# Fitting a minibinder to an anti-sigma factor antagonist

How does a small protein grip a surface where oily and charged groups sit side by side? The target here, an anti-sigma factor antagonist from Streptosporangiales, offers a mostly helical site that mixes aliphatic and aromatic side chains with lysine, arginine and histidine. Covering nonpolar surface is generally favorable, but stripping water from a polar group costs energy unless that group finds a new partner.

The target sequence: MTSDQALSISLGLQGPCVIARLTGDFDFGSAAEVRDRVTKALDLTQPPLLVIDMQAVSVCDSSGLSVLVYLHKAVTASGGKLLLSGLNGRCKHLFAITALDKFFDIRSTAELAIAELNEPGNSPPYTG

The starting minibinder, 71 residues long: MNINDIEEIKVRELDPDYLAAFIKFNGKYTLSLSYEEDGEEVIESMEVEDVKSFEELYRKAKEFKEEVKNR

Computed backbone of the complex, before any changes:
């Protein structure tokens, strides 16, 4: 099976949540586009609530991981919340070796993450 | 653990059996090596000092790999 395809980004809104569904190779060749398009989409909600669905991501590298860290920092700085979903074998392994799994809130599916962020009183939790 | 303390992340496949990760967190580098032993994933980590370049980090990762292979 060929994986020579460019990364596909599907952006949508469901209630107050921005949903970014990534398909393909999330790597050096696609990382900047993901960063730029998702960051722009964060202007659609205040505070930003973001789900990044990785279920269809088969290849991830340092550039992809760095973009996820960047987006996490950006959402947090704006008082929002980021959930990851669909972290599969290879990407899950990269999170483990980099210890990123300790910094991100991860759910098994995008639908579970979306439902969690859309519950009444589950807007960015009070911190402090 | 604060996401803002992550300064750099690099991941390098050293060969098909060994993956290396370098994370700069709060001003300090950690080098981690991932491999499989008896069907189980193993991750070993070490702090790295006197880092002058990413080439040096990569060289240290290769040395760490050879140490593990020779056990």
């Amino acid at each position: 099976m060929t994986s020579d395809q460019a990364l596909s980004i599907s952006l949508g809104l469901q209630g107050p949540c921005v949903i970014a569904r990534l398909t393909g190779d999330f790597d050096f060749g696609s990382a900047a586009e993901v960063r730029d398009r998702v960051t722009k989409a964060l202007d659609l909600t205040q505070p930003p609530l973001l789900v990044i669905d990785m279920q269809a991501v088969s290849v991830c590298d340092s550039s992809g991981l760095s973009v996820l860290v960047y987006l996490h920092k950006a959402v947090t700085a704006s008082g929002g919340k980021l959930l990851l979903s669909g972290l599969n074998g290879r990407c899950k392994h990269l999170f483990a070796i980099t210890a990123l799994d300790k910094f991100f809130d991860i759910r098994s599916t995008a639908e579970l993450a979306i439902a969690e962020l859309n519950e009444p009183g589950n807007s960015p939790p009070y911190t402090g | 653990m604060n996401i803002n303390d992550i300064e750099e992340i690099k991941v390098r496949e050293l060969d098909p059996d060994y993956l290396a990760a370098f994370i700069k967190f709060n001003g300090k580098y950690t080098l981690s090596l991932s491999y499989e032993e008896d069907g189980e994933e193993v991750i070993e980590s070490m702090e790295v000092e006197d880092v002058k370049s990413f080439e040096e980090l990569y060289r240290k990762a290769k040395e760490f790999k050879e140490e593990v292979k020779n056990r």

At the outset, M1, I3 and I6 in the binder's opening loop lie against a target patch that includes V69, K73 and F103. The binder's four strands cover target residues including S62, H93, I97, T98 and L100.

All structures and outcomes here are computed predictions, with nothing measured in a lab. At each step, a script edits the reference, meaning the best binder design so far.

## Step 1: L19I+I23D

The modeled complex suggests that L19I+I23D greatly loosens binding compared with the starting reference. Binder L19 rests against target I97, and binder I23 grazes target T98, but the variant has no reliable placement. Putting a charge beside T98 may be costly, as may moving the branch point at position 19. Neither edit is kept.

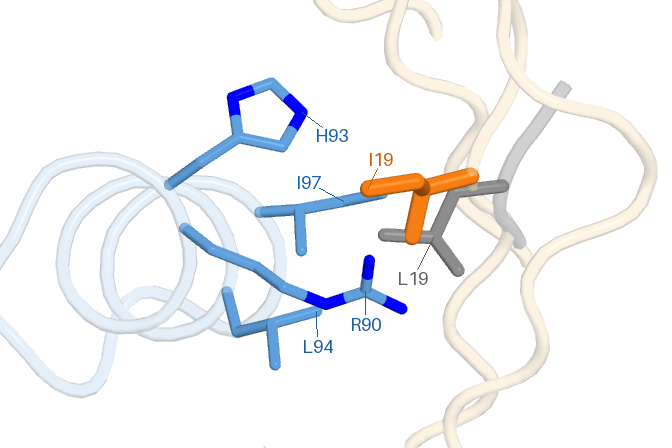
L19I beside target R90, H93, L94 and I97, with the old side chain gray, the new one orange and target residues blue. Each close-up shows one of several predicted models, with close polar atoms joined by dashes; only those that persist from model to model count as bonds in the text.

## Step 2: E13Q+E56D

E13Q+E56D appears beneficial to predicted binding, and the pair becomes the reference. Binder position 13, on the first strand, loses a negative charge, while position 56, on the helix, gets a shorter acid. Neither holds a consistent target contact before or after, so the contacts leave this gain unexplained.

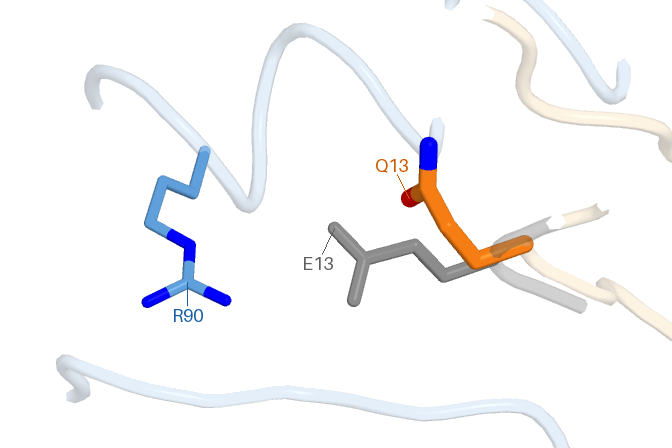
E13Q shown with target R90.

## Step 3: S32Y+E41N

Against the reference, S32Y+E41N is predicted to bind far more weakly and is dropped. Binder E41 lies against target H93 and hydrogen-bonds to it, while binder S32 skims target I97. The variant finds no convincing fit. Asparagine may be too short to reach the histidine, or tyrosine too large for the space beside I97.

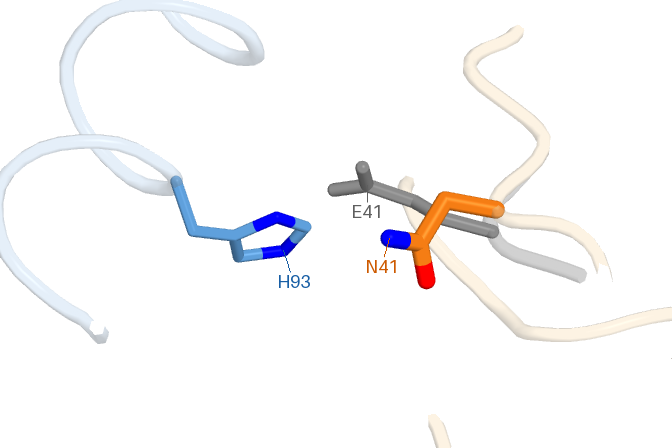
E41N shown with target H93.

## Step 4: N4Y+I6E

Modeling suggests that N4Y+I6E sharply loosens binding, so the reference stands. Binder N4 only brushes target K73, but binder I6 nestles against target V69 and F103, with a backbone hydrogen bond to K73. After the edits, the binder's position is uncertain. A carboxylate on that oily patch is a plausible cause, though the tyrosine may contribute.

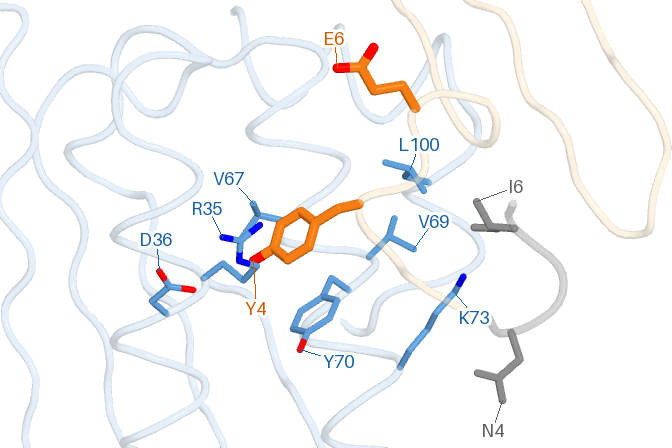
N4Y+I6E overlaid on the earlier design's pose, with target V69, Y70, K73 and L100 among the residues drawn.

## Step 5: I3D+I43N

I3D+I43N appears highly detrimental to predicted binding and is discarded. Binder I3 sits among target V69, H72, K73, F103 and F104, and binder I43 covers target A96 and I97. With both isoleucines made polar, no dependable complex emerges, probably because nonpolar packing is removed from separate parts of the site at once.

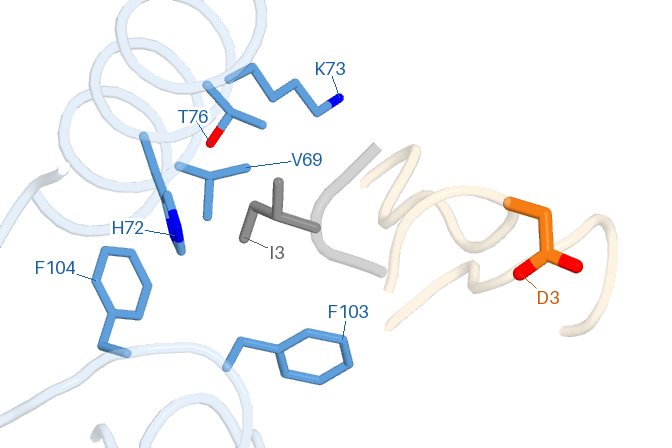
I3D overlaid on the earlier design's pose, near target V69, H72, K73, F103 and F104.

## Step 6: I6V+V68I

Compared with the reference, I6V+V68I is about equivalent in predicted binding and is not adopted. Valine at binder position 6 still meets target V69 and F103 and keeps the backbone hydrogen bond to K73, so isoleucine's extra carbon seems dispensable. Binder position 68, on the helix, has no lasting target contact in either form.

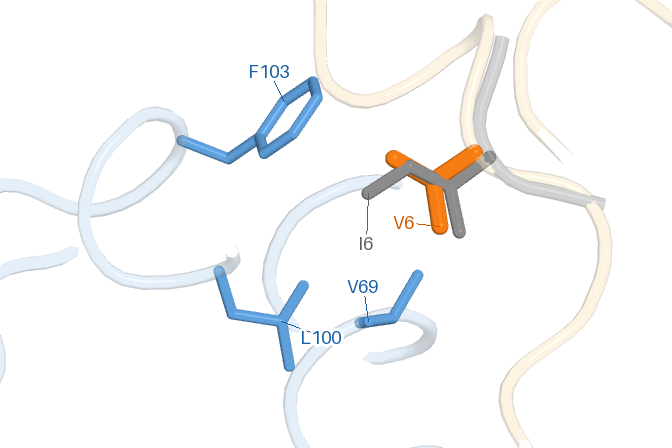
I6V beside target V69, L100 and F103.

## Step 7: I9S

The model suggests that I9S loosens binding dramatically, and isoleucine stays. On the first strand, binder I9 fits against target L65, T98 and L100. Serine alone is enough to leave the binding arrangement unresolved, presumably because a small hydroxyl side chain cannot replace hydrocarbon next to those leucines.

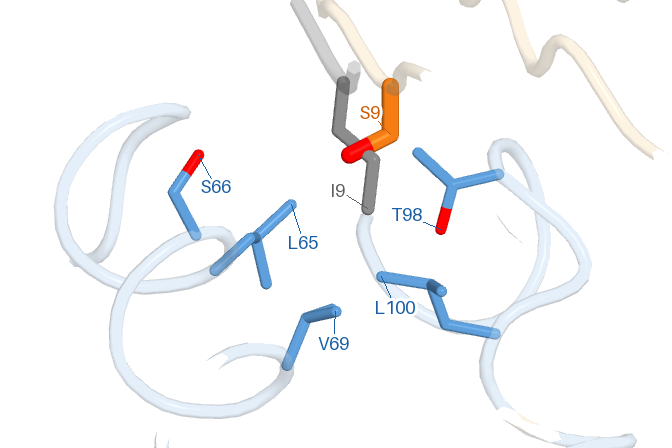
I9S among target L65, S66, V69, T98 and L100.

## Step 8: Y58E

Y58E appears inconsequential for predicted binding, leaving the reference unchanged. Neither tyrosine nor glutamate at this position on the binder's helix steadily engages the target, which may be why so large a chemical change passes quietly. Elsewhere, binder V11 picks up a contact with target D61, without evident benefit.

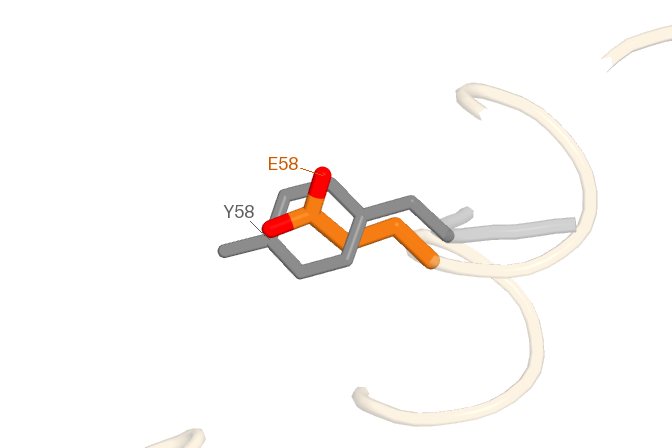
Y58E, with no target residue near enough to be drawn.

## Step 9: A21Y+F25Q

Next to the reference, A21Y+F25Q is computed to be far weaker and is set aside. On the binder's second strand, A21 tucks against target I97 and T98, and F25 meets target F103. The variant cannot be placed with confidence. Tyrosine may overfill an alanine-sized space, while glutamine gives up an aromatic contact, and either could be responsible.

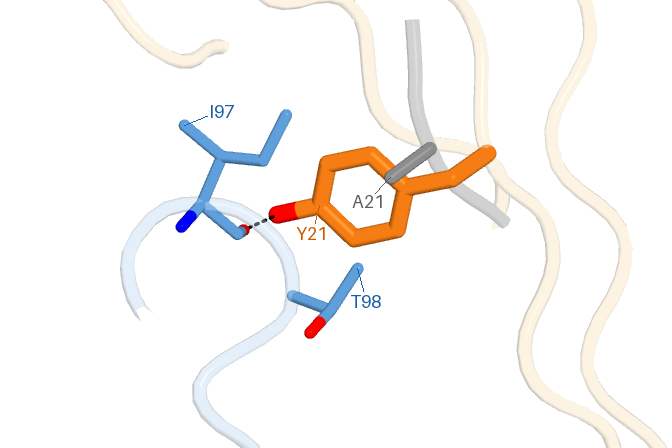
A21Y beside target I97 and T98.

## Step 10: A21V+L33Y

The prediction is that A21V+L33Y greatly loosens binding, so neither edit carries forward. Binder A21's close fit with target I97 and T98, and binder L33's light touch on I97, give way to an ill-defined complex. This again hints at little room around position 21, although the bulky tyrosine at 33 could itself disturb the binder's sheet.

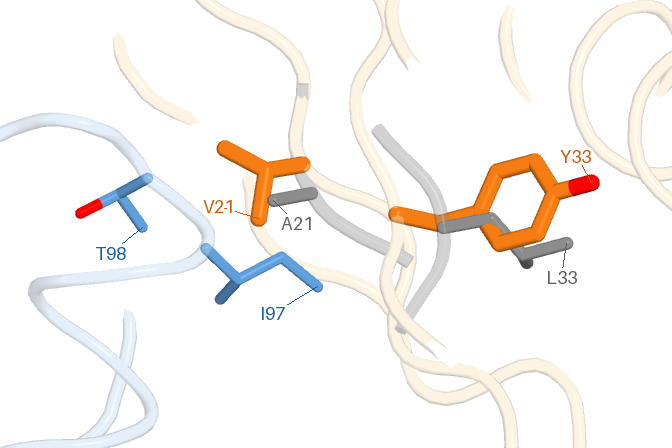
A21V+L33Y shown with target I97 and T98.

## Step 11: I6V+I43F

I6V+I43F appears detrimental to modeled binding and is not kept. Binder V6 preserves the loop's contacts, and binder F43 still lies on target A96 and I97, so no lost partner explains the decline. Since I6V was tolerated in step 6, suspicion falls on the phenylalanine, whose flat ring may fit less well than isoleucine.

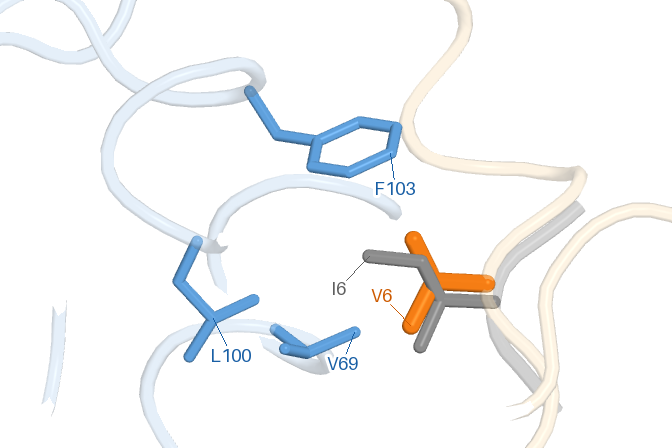
I6V shown with target V69, L100 and F103.

## Step 12: K10S+A20G

Relative to the reference, K10S+A20G is predicted to be weaker and is dropped. Binder positions 10 and 20 keep their glancing contacts with target S62 and I97, respectively, but neighboring binder A21 loses touch with target T98. Glycine may make the second strand less rigid, though its effect cannot be separated from that of K10S.

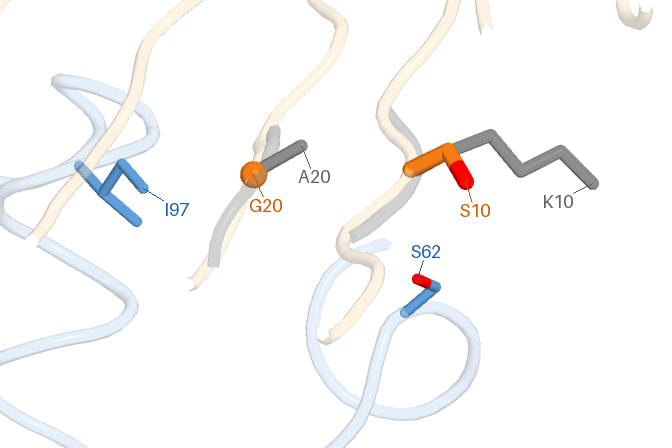
K10S+A20G beside target S62 and I97.

## Step 13: I3Y+A20F

Modeling indicates that I3Y+A20F severely loosens binding, and the reference holds. Binder I3 occupies the patch around target V69, F103 and F104, while binder A20 just reaches target I97. With aromatic rings at both positions, no clear binding mode remains. Either ring may demand more room than its surroundings allow.

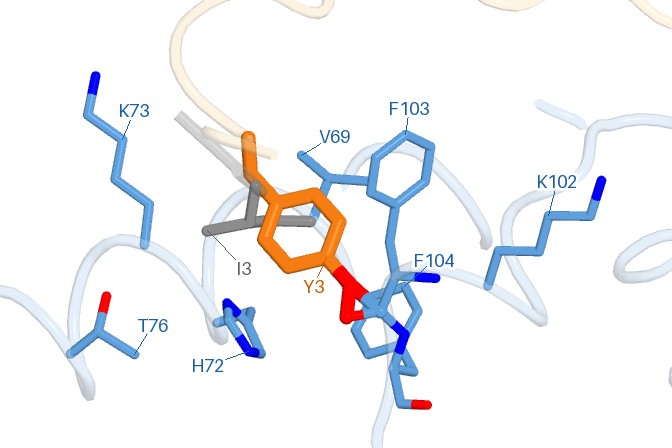
I3Y among target V69, H72, K73, F103 and F104.

## Step 14: I3N+I9M

I3N+I9M appears very damaging to predicted binding and is rejected. The binder's isoleucines had met the target around F103 and L65, respectively, and the variant has no trustworthy placement. Asparagine brings a polar amide to a largely oily patch, while methionine stays nonpolar but is longer and more flexible. Both changes could hurt.

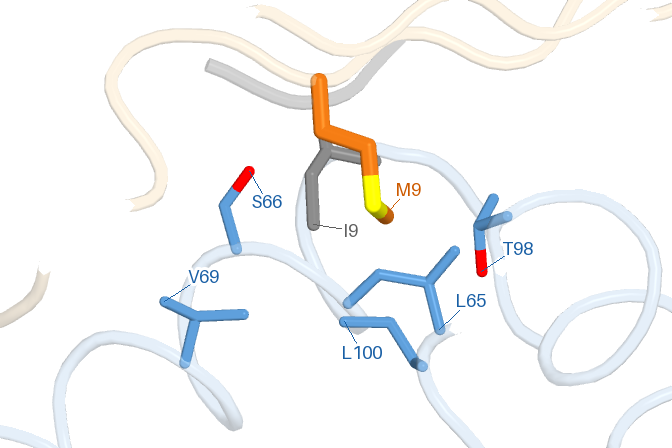
I9M overlaid on the earlier design's pose, near target L65, S66, V69, T98 and L100.

## Step 15: M1P+I9V

Against the reference, M1P+I9V is predicted to be stronger, and both edits carry forward. Binder P1 retains methionine's contacts with target K102 and F103. Binder V9 keeps target L65 and T98 but releases L100, while binder V11 gains target D61. Proline may steady the chain's tip, or the smaller valine may let the first strand settle better.

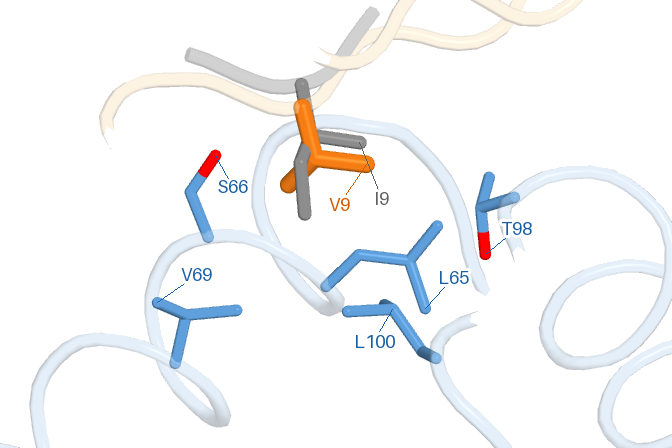
I9V among target L65, S66, V69, T98 and L100.

## Step 16: V9I+L19K

The modeled complex suggests that V9I+L19K greatly loosens binding, so the reference is retained. Binder position 9 trades target L65 and T98 for L100, and position 19 trades target R90 for L94 while staying on I97. Binder V11 leaves target D61, and hydrogen bonds from binder Q13 to target R90 and binder S34 to target H93 disappear.

Earlier references accommodated I9, making lysine the likelier culprit. Its positive charge may sit poorly beside target I97 and R90.

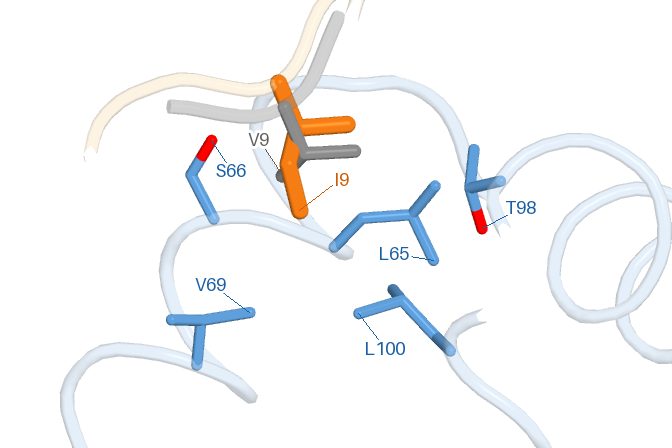
V9I beside target L65, S66, V69, T98 and L100.

## Step 17: S34L+D56E

S34L+D56E appears detrimental to computed binding and is left behind. Leucine at binder position 34 touches target H93 and I97 but cannot make serine's hydrogen bond to H93, and binder I43 loses contact with I97. Those losses may explain the result. However, D56E, despite lacking a steady target contact, also undoes part of step 2.

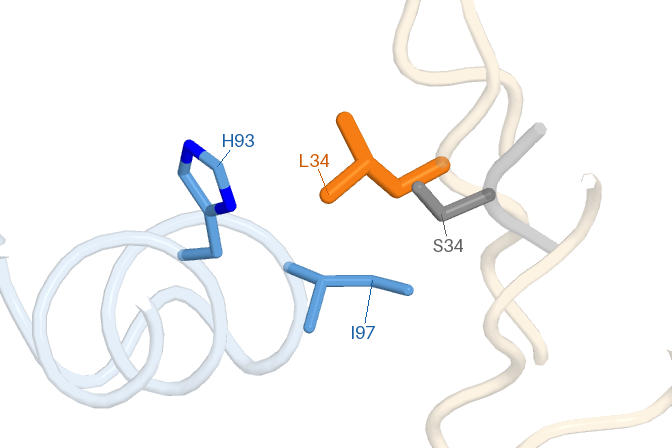
S34L beside target H93 and I97.

## Step 18: P1S+I6V

Set against the reference, P1S+I6V is roughly equivalent in predicted binding and is not adopted. Binder S1 keeps target F103 but loses K102, while binder V6 maintains isoleucine's packing and backbone hydrogen bond. These loop positions seem to allow some latitude, and proline does not look essential.

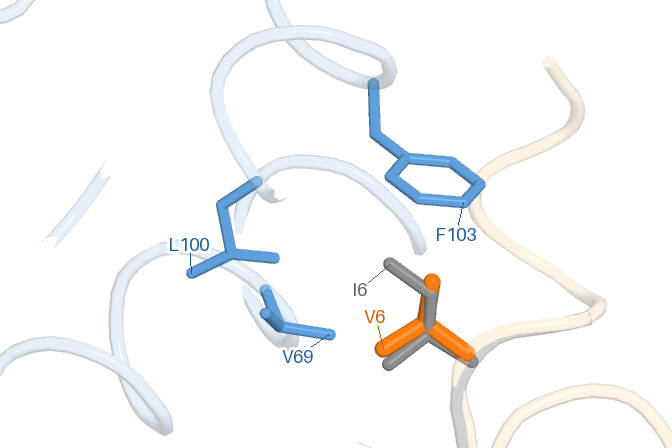
I6V near target V69, L100 and F103.

## Step 19: I23V

The modeled complex suggests that I23V tightens binding, making it the new reference. Where binder I23 only grazed target T98, valine sits against it, and binder V9 now reaches target L100. The gain belongs to this edit alone. A reasonable inference is that trimming a carbon, while staying nonpolar, lets the sheet seat more closely.

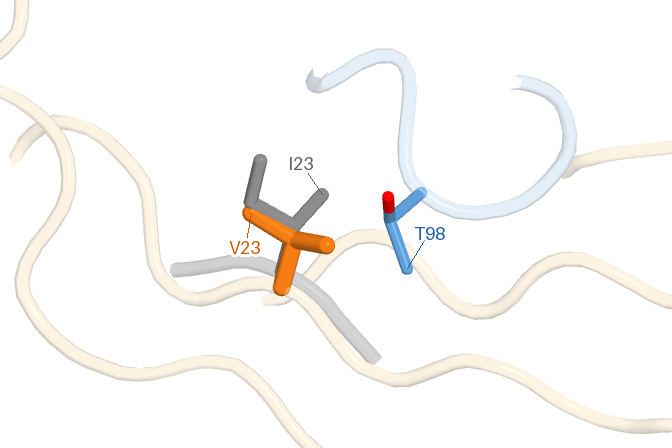
I23V beside target T98.

## The final design and what the target wants

The best design carries M1P+I9V+E13Q+I23V+E56D. It is predicted to bind far better than the starting design, and its interface is modeled with confidence.

Its sequence: PNINDIEEVKVRQLDPDYLAAFVKFNGKYTLSLSYEEDGEEVIESMEVEDVKSFEDLYRKAKEFKEEVKNR

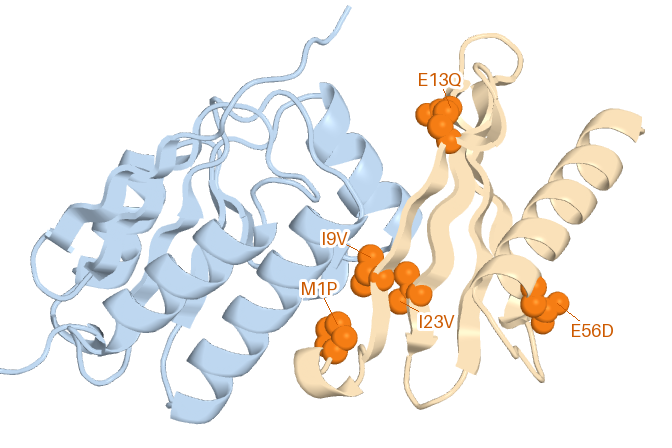
The whole final complex, with the target pale blue, the binder pale orange and side chains that differ from the start as orange spheres.

The predictions favor compact nonpolar side chains across the binder's contact face. Around target V69 and F103, that means isoleucine at binder position 3 and isoleucine or valine at 6, with binder F25 adding a ring against F103. Around target L65, T98 and L100, they favor valines at binder positions 9, 11 and 23. Target I97 is covered by binder L19, I43 and the small A21.

Polar groups are favored where they have partners, as binder Q13 does in target R90 and binder S34 in target H93. Backbone hydrogen bonds also link binder positions 6, 9 and 11 to target K73, S66 and S62, respectively.

The predictions discourage polar or charged replacements at binder positions 3, 6, 9, 19, 23, 25 and 43, and added bulk at 20, 21, 32, 33, 34 and 43 near target I97. Most of those warnings come from paired edits and remain tentative. The clearest lessons come from single edits: predicted binding benefits from keeping position 9 nonpolar and from choosing valine over isoleucine at 23.